# Shaping a nanobody interface with a J domain-containing protein

The target was a J domain-containing protein from Gammaproteobacteria, possibly just one domain of it. The site spanned helices and loops, mixing charged and hydrophobic side chains.

Target sequence: MKISEISSLDDIQEYKKASNLRDDIQKLIFPLKTEASSDEELLSIVEFLKVKWLGFKEGPFVSRQAEFIYYLSQLEGKQRNRAIGITDEHYEDTTIARKWYKEVSQLVHPDKGGDATAFNVLRKLYEVMVDVKEDEDE

Starting nanobody (VHH): QVQLQESGGGLVQPGGSLRLSCAASGTISKLGAMGWYRQAPGKERELVASIKRSDRTKYAESVEGRFTISRDNVKNTLYLQMNSLKPEDTAMYYCRDFVYDSWGQGTQVTVSS

Folding the sequences together gives this model.
Amino acid sequence: MKISEISSLDDIQEYKKASNLRDDIQKLIFPLKTEASSDEELLSIVEFLKVKWLGFKEGPFVSRQAEFIYYLSQLEGKQRNRAIGITDEHYEDTTIARKWYKEVSQLVHPDKGGDATAFNVLRKLYEVMVDVKEDEDE
Amino acid sequence: QVQLQESGGGLVQPGGSLRLSCAASGTISKLGAMGWYRQAPGKERELVASIKRSDRTKYAESVEGRFTISRDNVKNTLYLQMNSLKPEDTAMYYCRDFVYDSWGQGTQVTVSS
């Protein structure tokens, strides 16, 4: 069983039959460290890694932050929109658009170690989704 | 892939009207969120009007009340009705599909006496 296949506490118990989940996570996230020890804490980390951490997706980028900065600053068109997860629902449901915007902002906002150009592109995409113009210098 | 083709531009006097069309083709069963942009010489491209799959619309302040965006989902065509045209509306007009981030080639609108 791969770490990427874990989605429940039962999956953690199955994984533990053959491997040490905490140690395998620790190797994956090096040089970062985790204090997680319970199965619930480990499941939460695995769910976070499945969404946020490049080690669950093969790619040429050193981090998910670097990946999204590249997508927003260097790509455009259908490839860019697919890569950053835009769907029709983003233009119809402001709850979906707002959740997505907050998530991607954590990766590309200059205050989070991101890039101003990438963040400006993200903001302009979001403004079309929610029909509101946001201040450019937030 | 979605391909977009604009038409309906031309030369018109101030106060006149034009209707732009944007025919969408390719693997489309239904139009999603789309918009019209324009680019005047020496300026950045700007969003003029947008329409969502739900038909909710939005307009730039400079055109509100004069322009109307609409679409025909049977013909897969987006429209921009432009009334009370002014010289400052002179620009190349583009349609865009937001999800595919596809652009047409543009159609020129010139408002001049």

Numbering runs sequentially along each chain, without an antibody scheme. Initially, the binder's CDR2 faced target D88, E92 and D131, while CDR3 reached from target K78 and R80 to Y91 and V128. Each mutant was made from, and compared with, the best design so far, called the baseline. All structures and outcomes here were computed, and would need experiments to confirm them.

## 1. D101S

D101S, in CDR3, was inferior by the score. The aspartate had formed a salt bridge with target R80 and rested against G77, hydrogen-bonding to its backbone. The serine mutant could not be placed reliably, so the missing negative charge was a plausible cause, but only an inference.

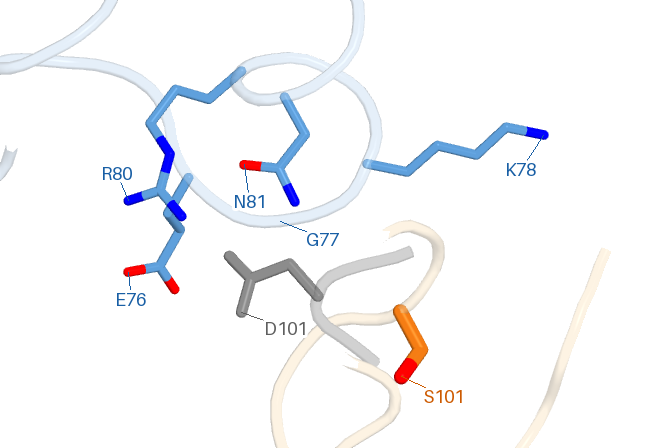
D101S near target G77, K78 and R80, with the old side chain gray, the new one orange and target residues blue. Only one of the repeated predictions is pictured each time, with dashes for its possible hydrogen bonds; the text goes by what most predictions agree on, which may be fewer bonds.

## 2. V99L

The CDR3 replacement V99L proved superior by the score and became the baseline. Valine had touched target D88 and Y91; leucine touched I86, T87 and Y91, keeping the backbone hydrogen bond to N81. Its longer hydrophobic side chain probably fitted this patch better. Binder F98 also gained a backbone hydrogen bond to target Y91, while binder K52 lost its bond to the target's V128 backbone.

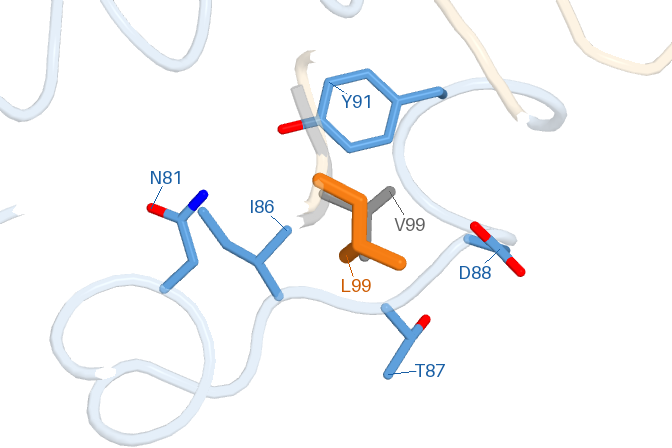
V99L with target N81, I86, T87, D88 and Y91.

## 3. L99E

By the score, L99E was inferior. Glutamate made backbone hydrogen bonds to target R80 and N81 and still touched Y91, but left I86 and T87, suggesting that a charge suited this patch poorly. The pose shifted too: among other changes, binder A33 and K52 came off target Y91, and binder T27 gained a backbone hydrogen bond to target K78.

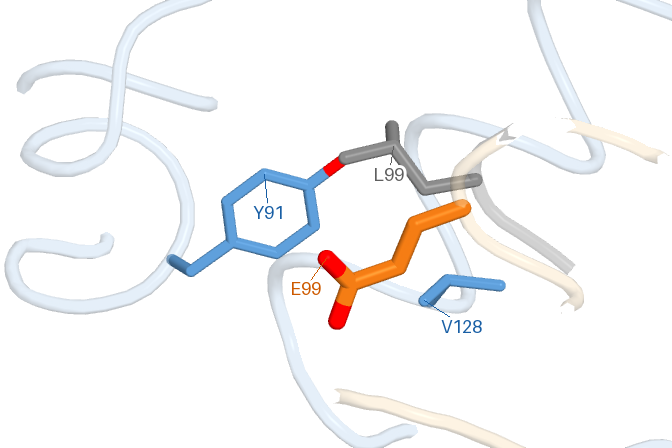
L99E near target Y91 and V128, with the old binder laid onto the new pose.

## 4. F98L/D101G

The CDR3 pair F98L/D101G was far inferior by the score. Binder F98 had lain against target Y91 and V128, and binder D101 had paired with target R80. No dependable pose emerged, and because the ring and the charge went together, their effects could not be separated.

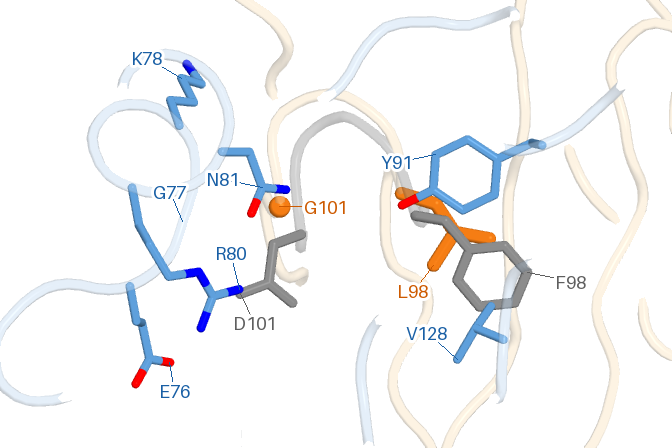
F98L/D101G with target residues including G77, R80, Y91 and V128.

## 5. Y100D

Y100D, also in CDR3, gave a superior score and joined V99L in the baseline. Both residues sat against target K78 and shared a backbone-to-backbone hydrogen bond with it. Elsewhere, binder R53 lost a salt bridge with target E89, and binder K58 a hydrogen bond to target D131. These contacts did not explain the gain, though an acid may have suited the nearby lysine.

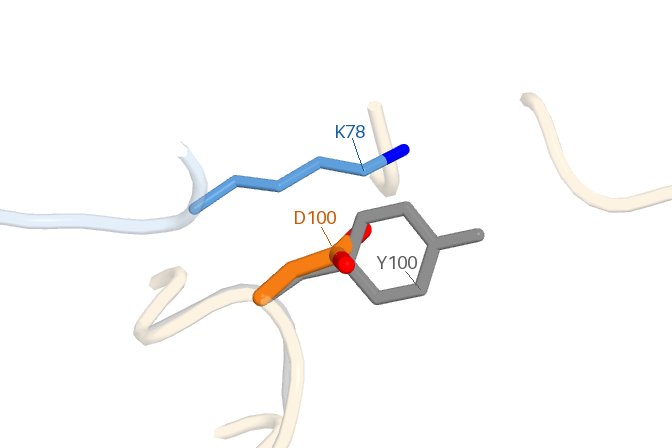
Y100D beside target K78.

## 6. K52F/R96F

Combining replacements in CDR2 and CDR3, K52F/R96F scored as far inferior. Binder F52 still touched target Y91 but lacked lysine's hydrogen bond to the M129 backbone. Binder F96 removed a like charge near target R80 without finding a lasting contact. Backbone hydrogen bonds from binder S54 to target E92 and binder F98 to target Y91 also disappeared. Neither replacement could be blamed alone.

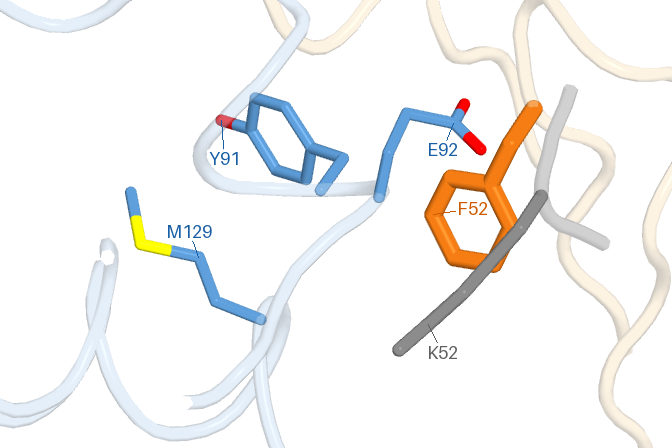
K52F with target Y91, E92 and M129.

## 7. R53V

In CDR2, R53V was inferior by the score. Valine preserved both the backbone hydrogen bond and the packing with target E92, although binder L99 lost touch with target Y91. Removing a positive charge near target D88, E89 and E92 probably made a poorer electrostatic match.

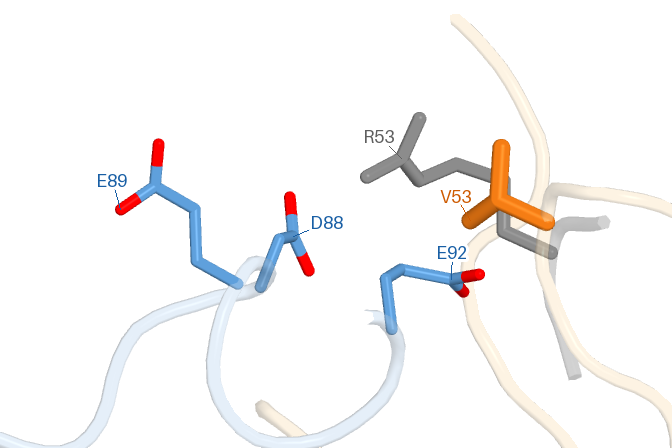
R53V near target D88, E89 and E92.

## 8. I28S

The CDR1 mutant I28S was about level with the baseline by the score and was not kept. Neither residue made a persistent contact with the target, which probably explained why a small polar side chain could stand in for a hydrophobic one.

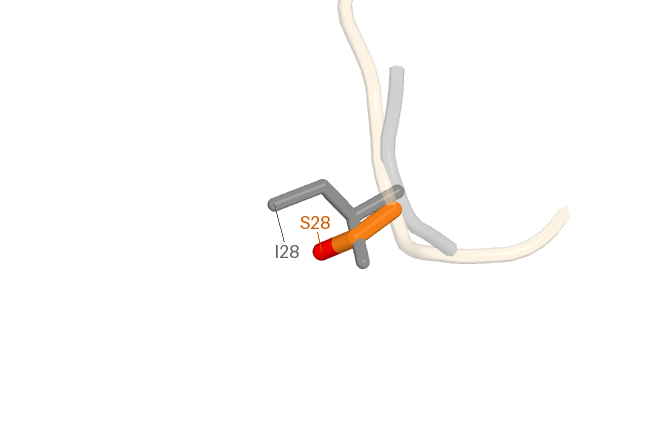
I28S, with no target residue close enough to draw.

## 9. F98A

F98A came out far inferior by the score. Phenylalanine had packed against target Y91 and V128 while its backbone hydrogen-bonded to N81 and Y91. The alanine mutant had no trustworthy pose to inspect, but this single replacement suggested that the ring was an important hydrophobic anchor.

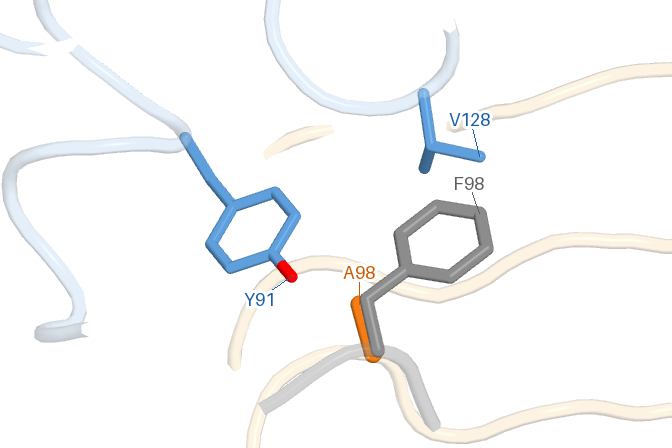
F98A with target Y91 and V128.

## 10. L99Y

With L99Y, the score was inferior. Tyrosine retained leucine's contacts with target N81, I86, T87 and Y91 and additionally reached K78 and D88. Touching more of the target brought no advantage; perhaps the bulky ring fitted less comfortably, though the contacts did not establish that.

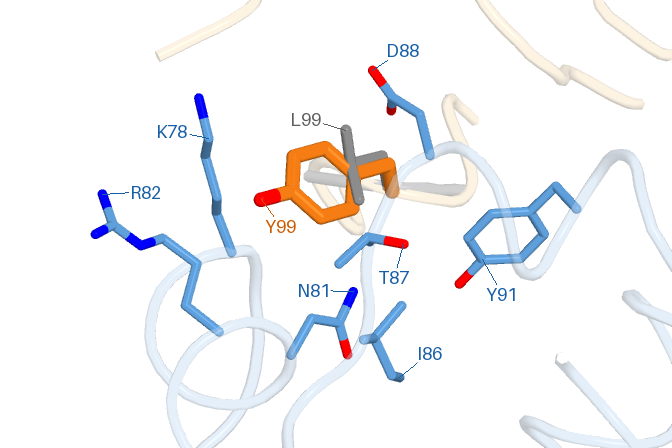
L99Y among target K78, N81, I86, T87, D88 and Y91.

## 11. F98Y/D100Y

The double mutant F98Y/D100Y was inferior by the score. Binder Y98 still lay against target Y91 and V128 but lacked the backbone hydrogen bond to Y91, a residue that binder L99 also stopped touching. Binder Y100 kept the contacts with target K78. Undoing the favorable Y100D may have contributed, but the effect of F98Y was not isolated.

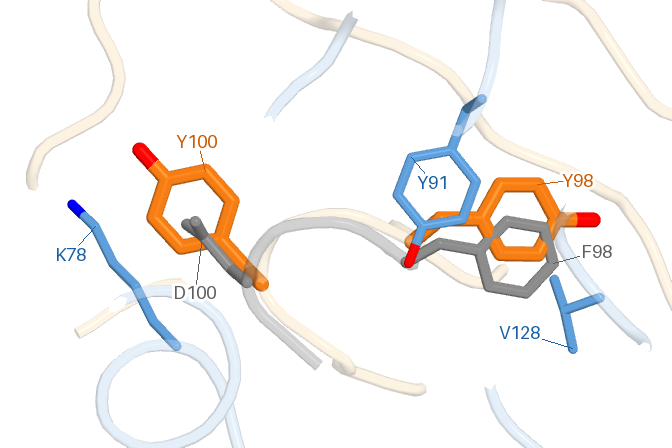
F98Y/D100Y with target K78, Y91 and V128.

## 12. L99T/D101W

A far inferior score followed L99T/D101W, and the binder's placement was uncertain. A shorter, more polar residue replaced the leucine on target I86, T87 and Y91, while a large neutral ring replaced the acid paired with target R80. Either or both could have been responsible.

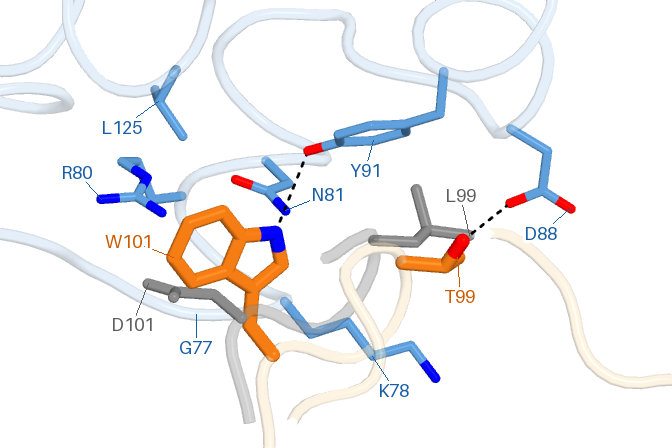
L99T/D101W with target residues including G77, R80, N81 and Y91.

## 13. S54R

S54R, in CDR2, was inferior by the score. Serine had hydrogen-bonded to target E92 through both backbone and side chain, whereas arginine only grazed it despite the complementary charge. New contacts from binder K52 and R53 to target V128 and D88, respectively, did not compensate. Serine's short-range geometry seemed to matter more than charge.

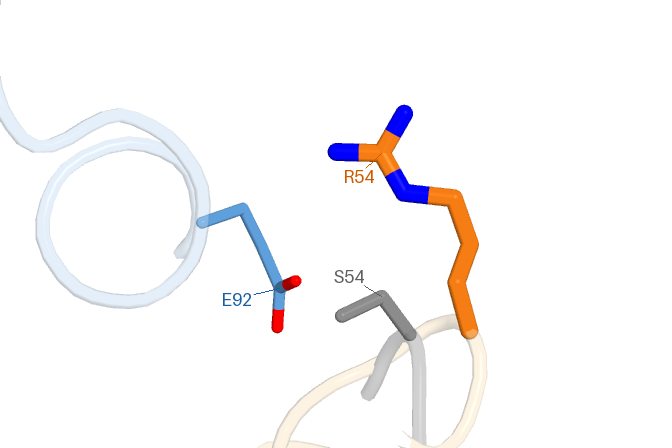
S54R beside target E92.

## 14. L99M

The conservative replacement L99M scored as inferior. Methionine reproduced the backbone hydrogen bond to target N81 and the packing against I86, T87 and Y91, so the contacts offered no explanation. Branched leucine may simply have fitted better than a more flexible chain.

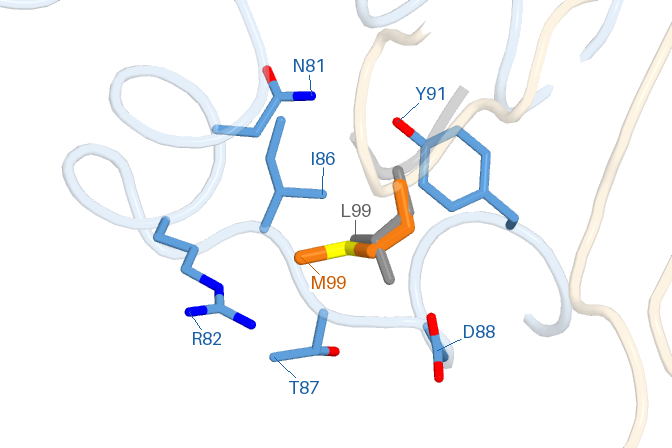
L99M with target N81, I86, T87 and Y91.

## 15. K52L/F98Y

K52L/F98Y was superior by the score, and both replacements entered the baseline. Binder K52 had contacted target Y91 and the M129 backbone; leucine instead lay against E92, V132 and K133. Binder Y98 kept phenylalanine's contacts and added target V132.

Binder S50 also met target V132 and hydrogen-bonded to its backbone, and binder R96 no longer sat near the like charge of target R80. Binder L99 lost target Y91, and binder D101 its hydrogen bond to target G77. The new packing around V132 plausibly outweighed those losses, but the credit belonged to the pair.

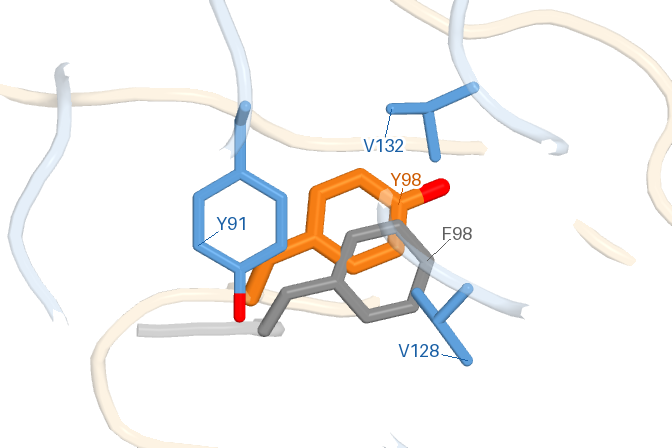
F98Y with target Y91, V128 and V132.

## 16. D100R

Reversing a charge with D100R made the design far inferior by the score. Aspartate had rested against target K78, bonded backbone to backbone; the arginine mutant yielded no reliable pose. Repulsion from this basic stretch would fit both this result and the earlier advantage of aspartate over tyrosine.

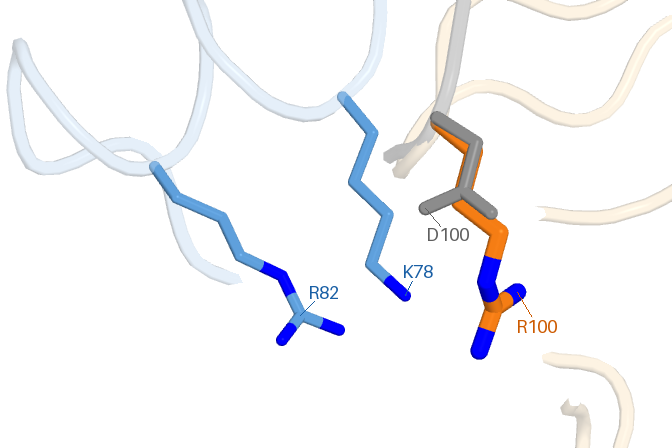
D100R near target K78 and R82, with the mutant laid onto the earlier design's pose.

## 17. R53K

R53K, which preserved the charge, was far inferior by the score. In this baseline, arginine had packed and formed a salt bridge with target D88, and its backbone had hydrogen-bonded to E92. Lysine scarcely reached either, and binder L52 lost target K133. Arginine's length and broad guanidinium group apparently mattered beyond charge alone.

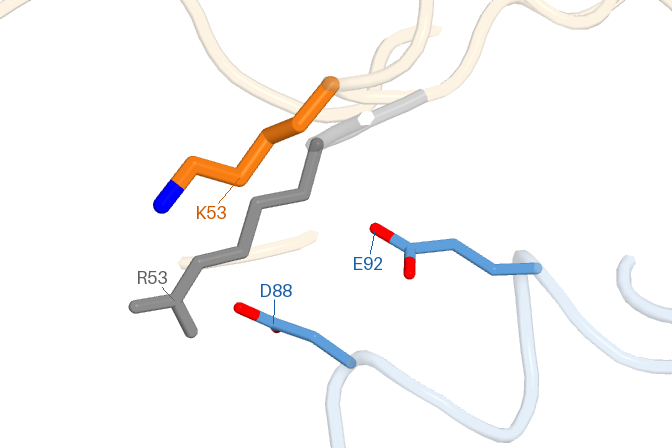
R53K with target D88 and E92.

## 18. S54F

By the score, S54F was far inferior. Phenylalanine merely brushed target E92, losing serine's hydrogen bonds. Binder R53 gained a salt bridge to that glutamate, but binder K58 lost target K133 and E134. As with S54R, a large side chain seemed unable to replace the small hydrogen-bond donor.

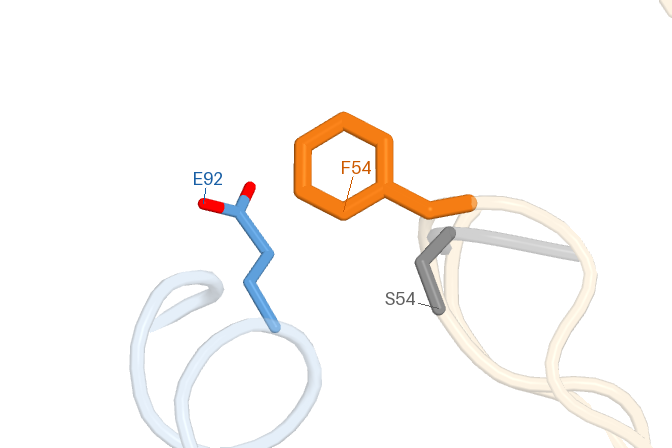
S54F beside target E92, with the old binder laid onto the new pose.

## The resulting design and what the target wants

The best design carried K52L/F98Y/V99L/Y100D and was far superior to the start by the score, with moderate confidence in its predicted interface.

Final sequence: QVQLQESGGGLVQPGGSLRLSCAASGTISKLGAMGWYRQAPGKERELVASILRSDRTKYAESVEGRFTISRDNVKNTLYLQMNSLKPEDTAMYYCRDYLDDSWGQGTQVTVSS

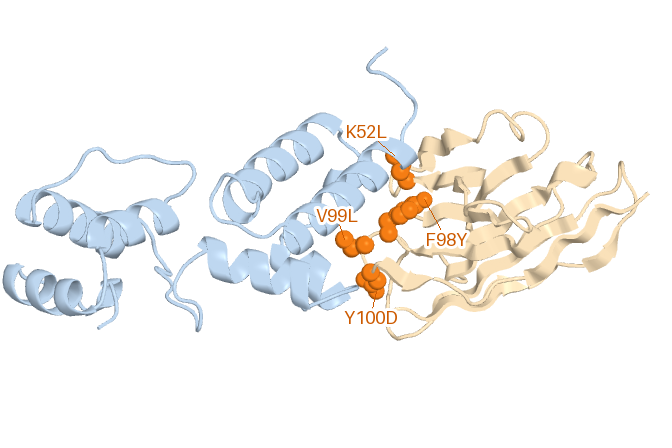
The final complex, with the target pale blue, the binder pale orange and the side chains of K52L/F98Y/V99L/Y100D as orange spheres.

In CDR3, the predictions favored an aromatic ring at 98 against target Y91 and V128, leucine at 99 against target I86 and T87, and aspartates at 100 and 101 facing target K78 and R80. In CDR2, they favored arginine at 53 for target D88 and serine at 54 for target E92. Leucine at 52 and tyrosine at 98 were favored together, both reaching target V132. Binder A33, S50, R56 and K58 also made contacts but were never varied.

The predictions argued against shrinking 98, exchanging leucine at 99 even for similar hydrophobic residues, putting a positive charge at 100, removing the acid at 101, using lysine or valine at 53, or adding bulk at 54.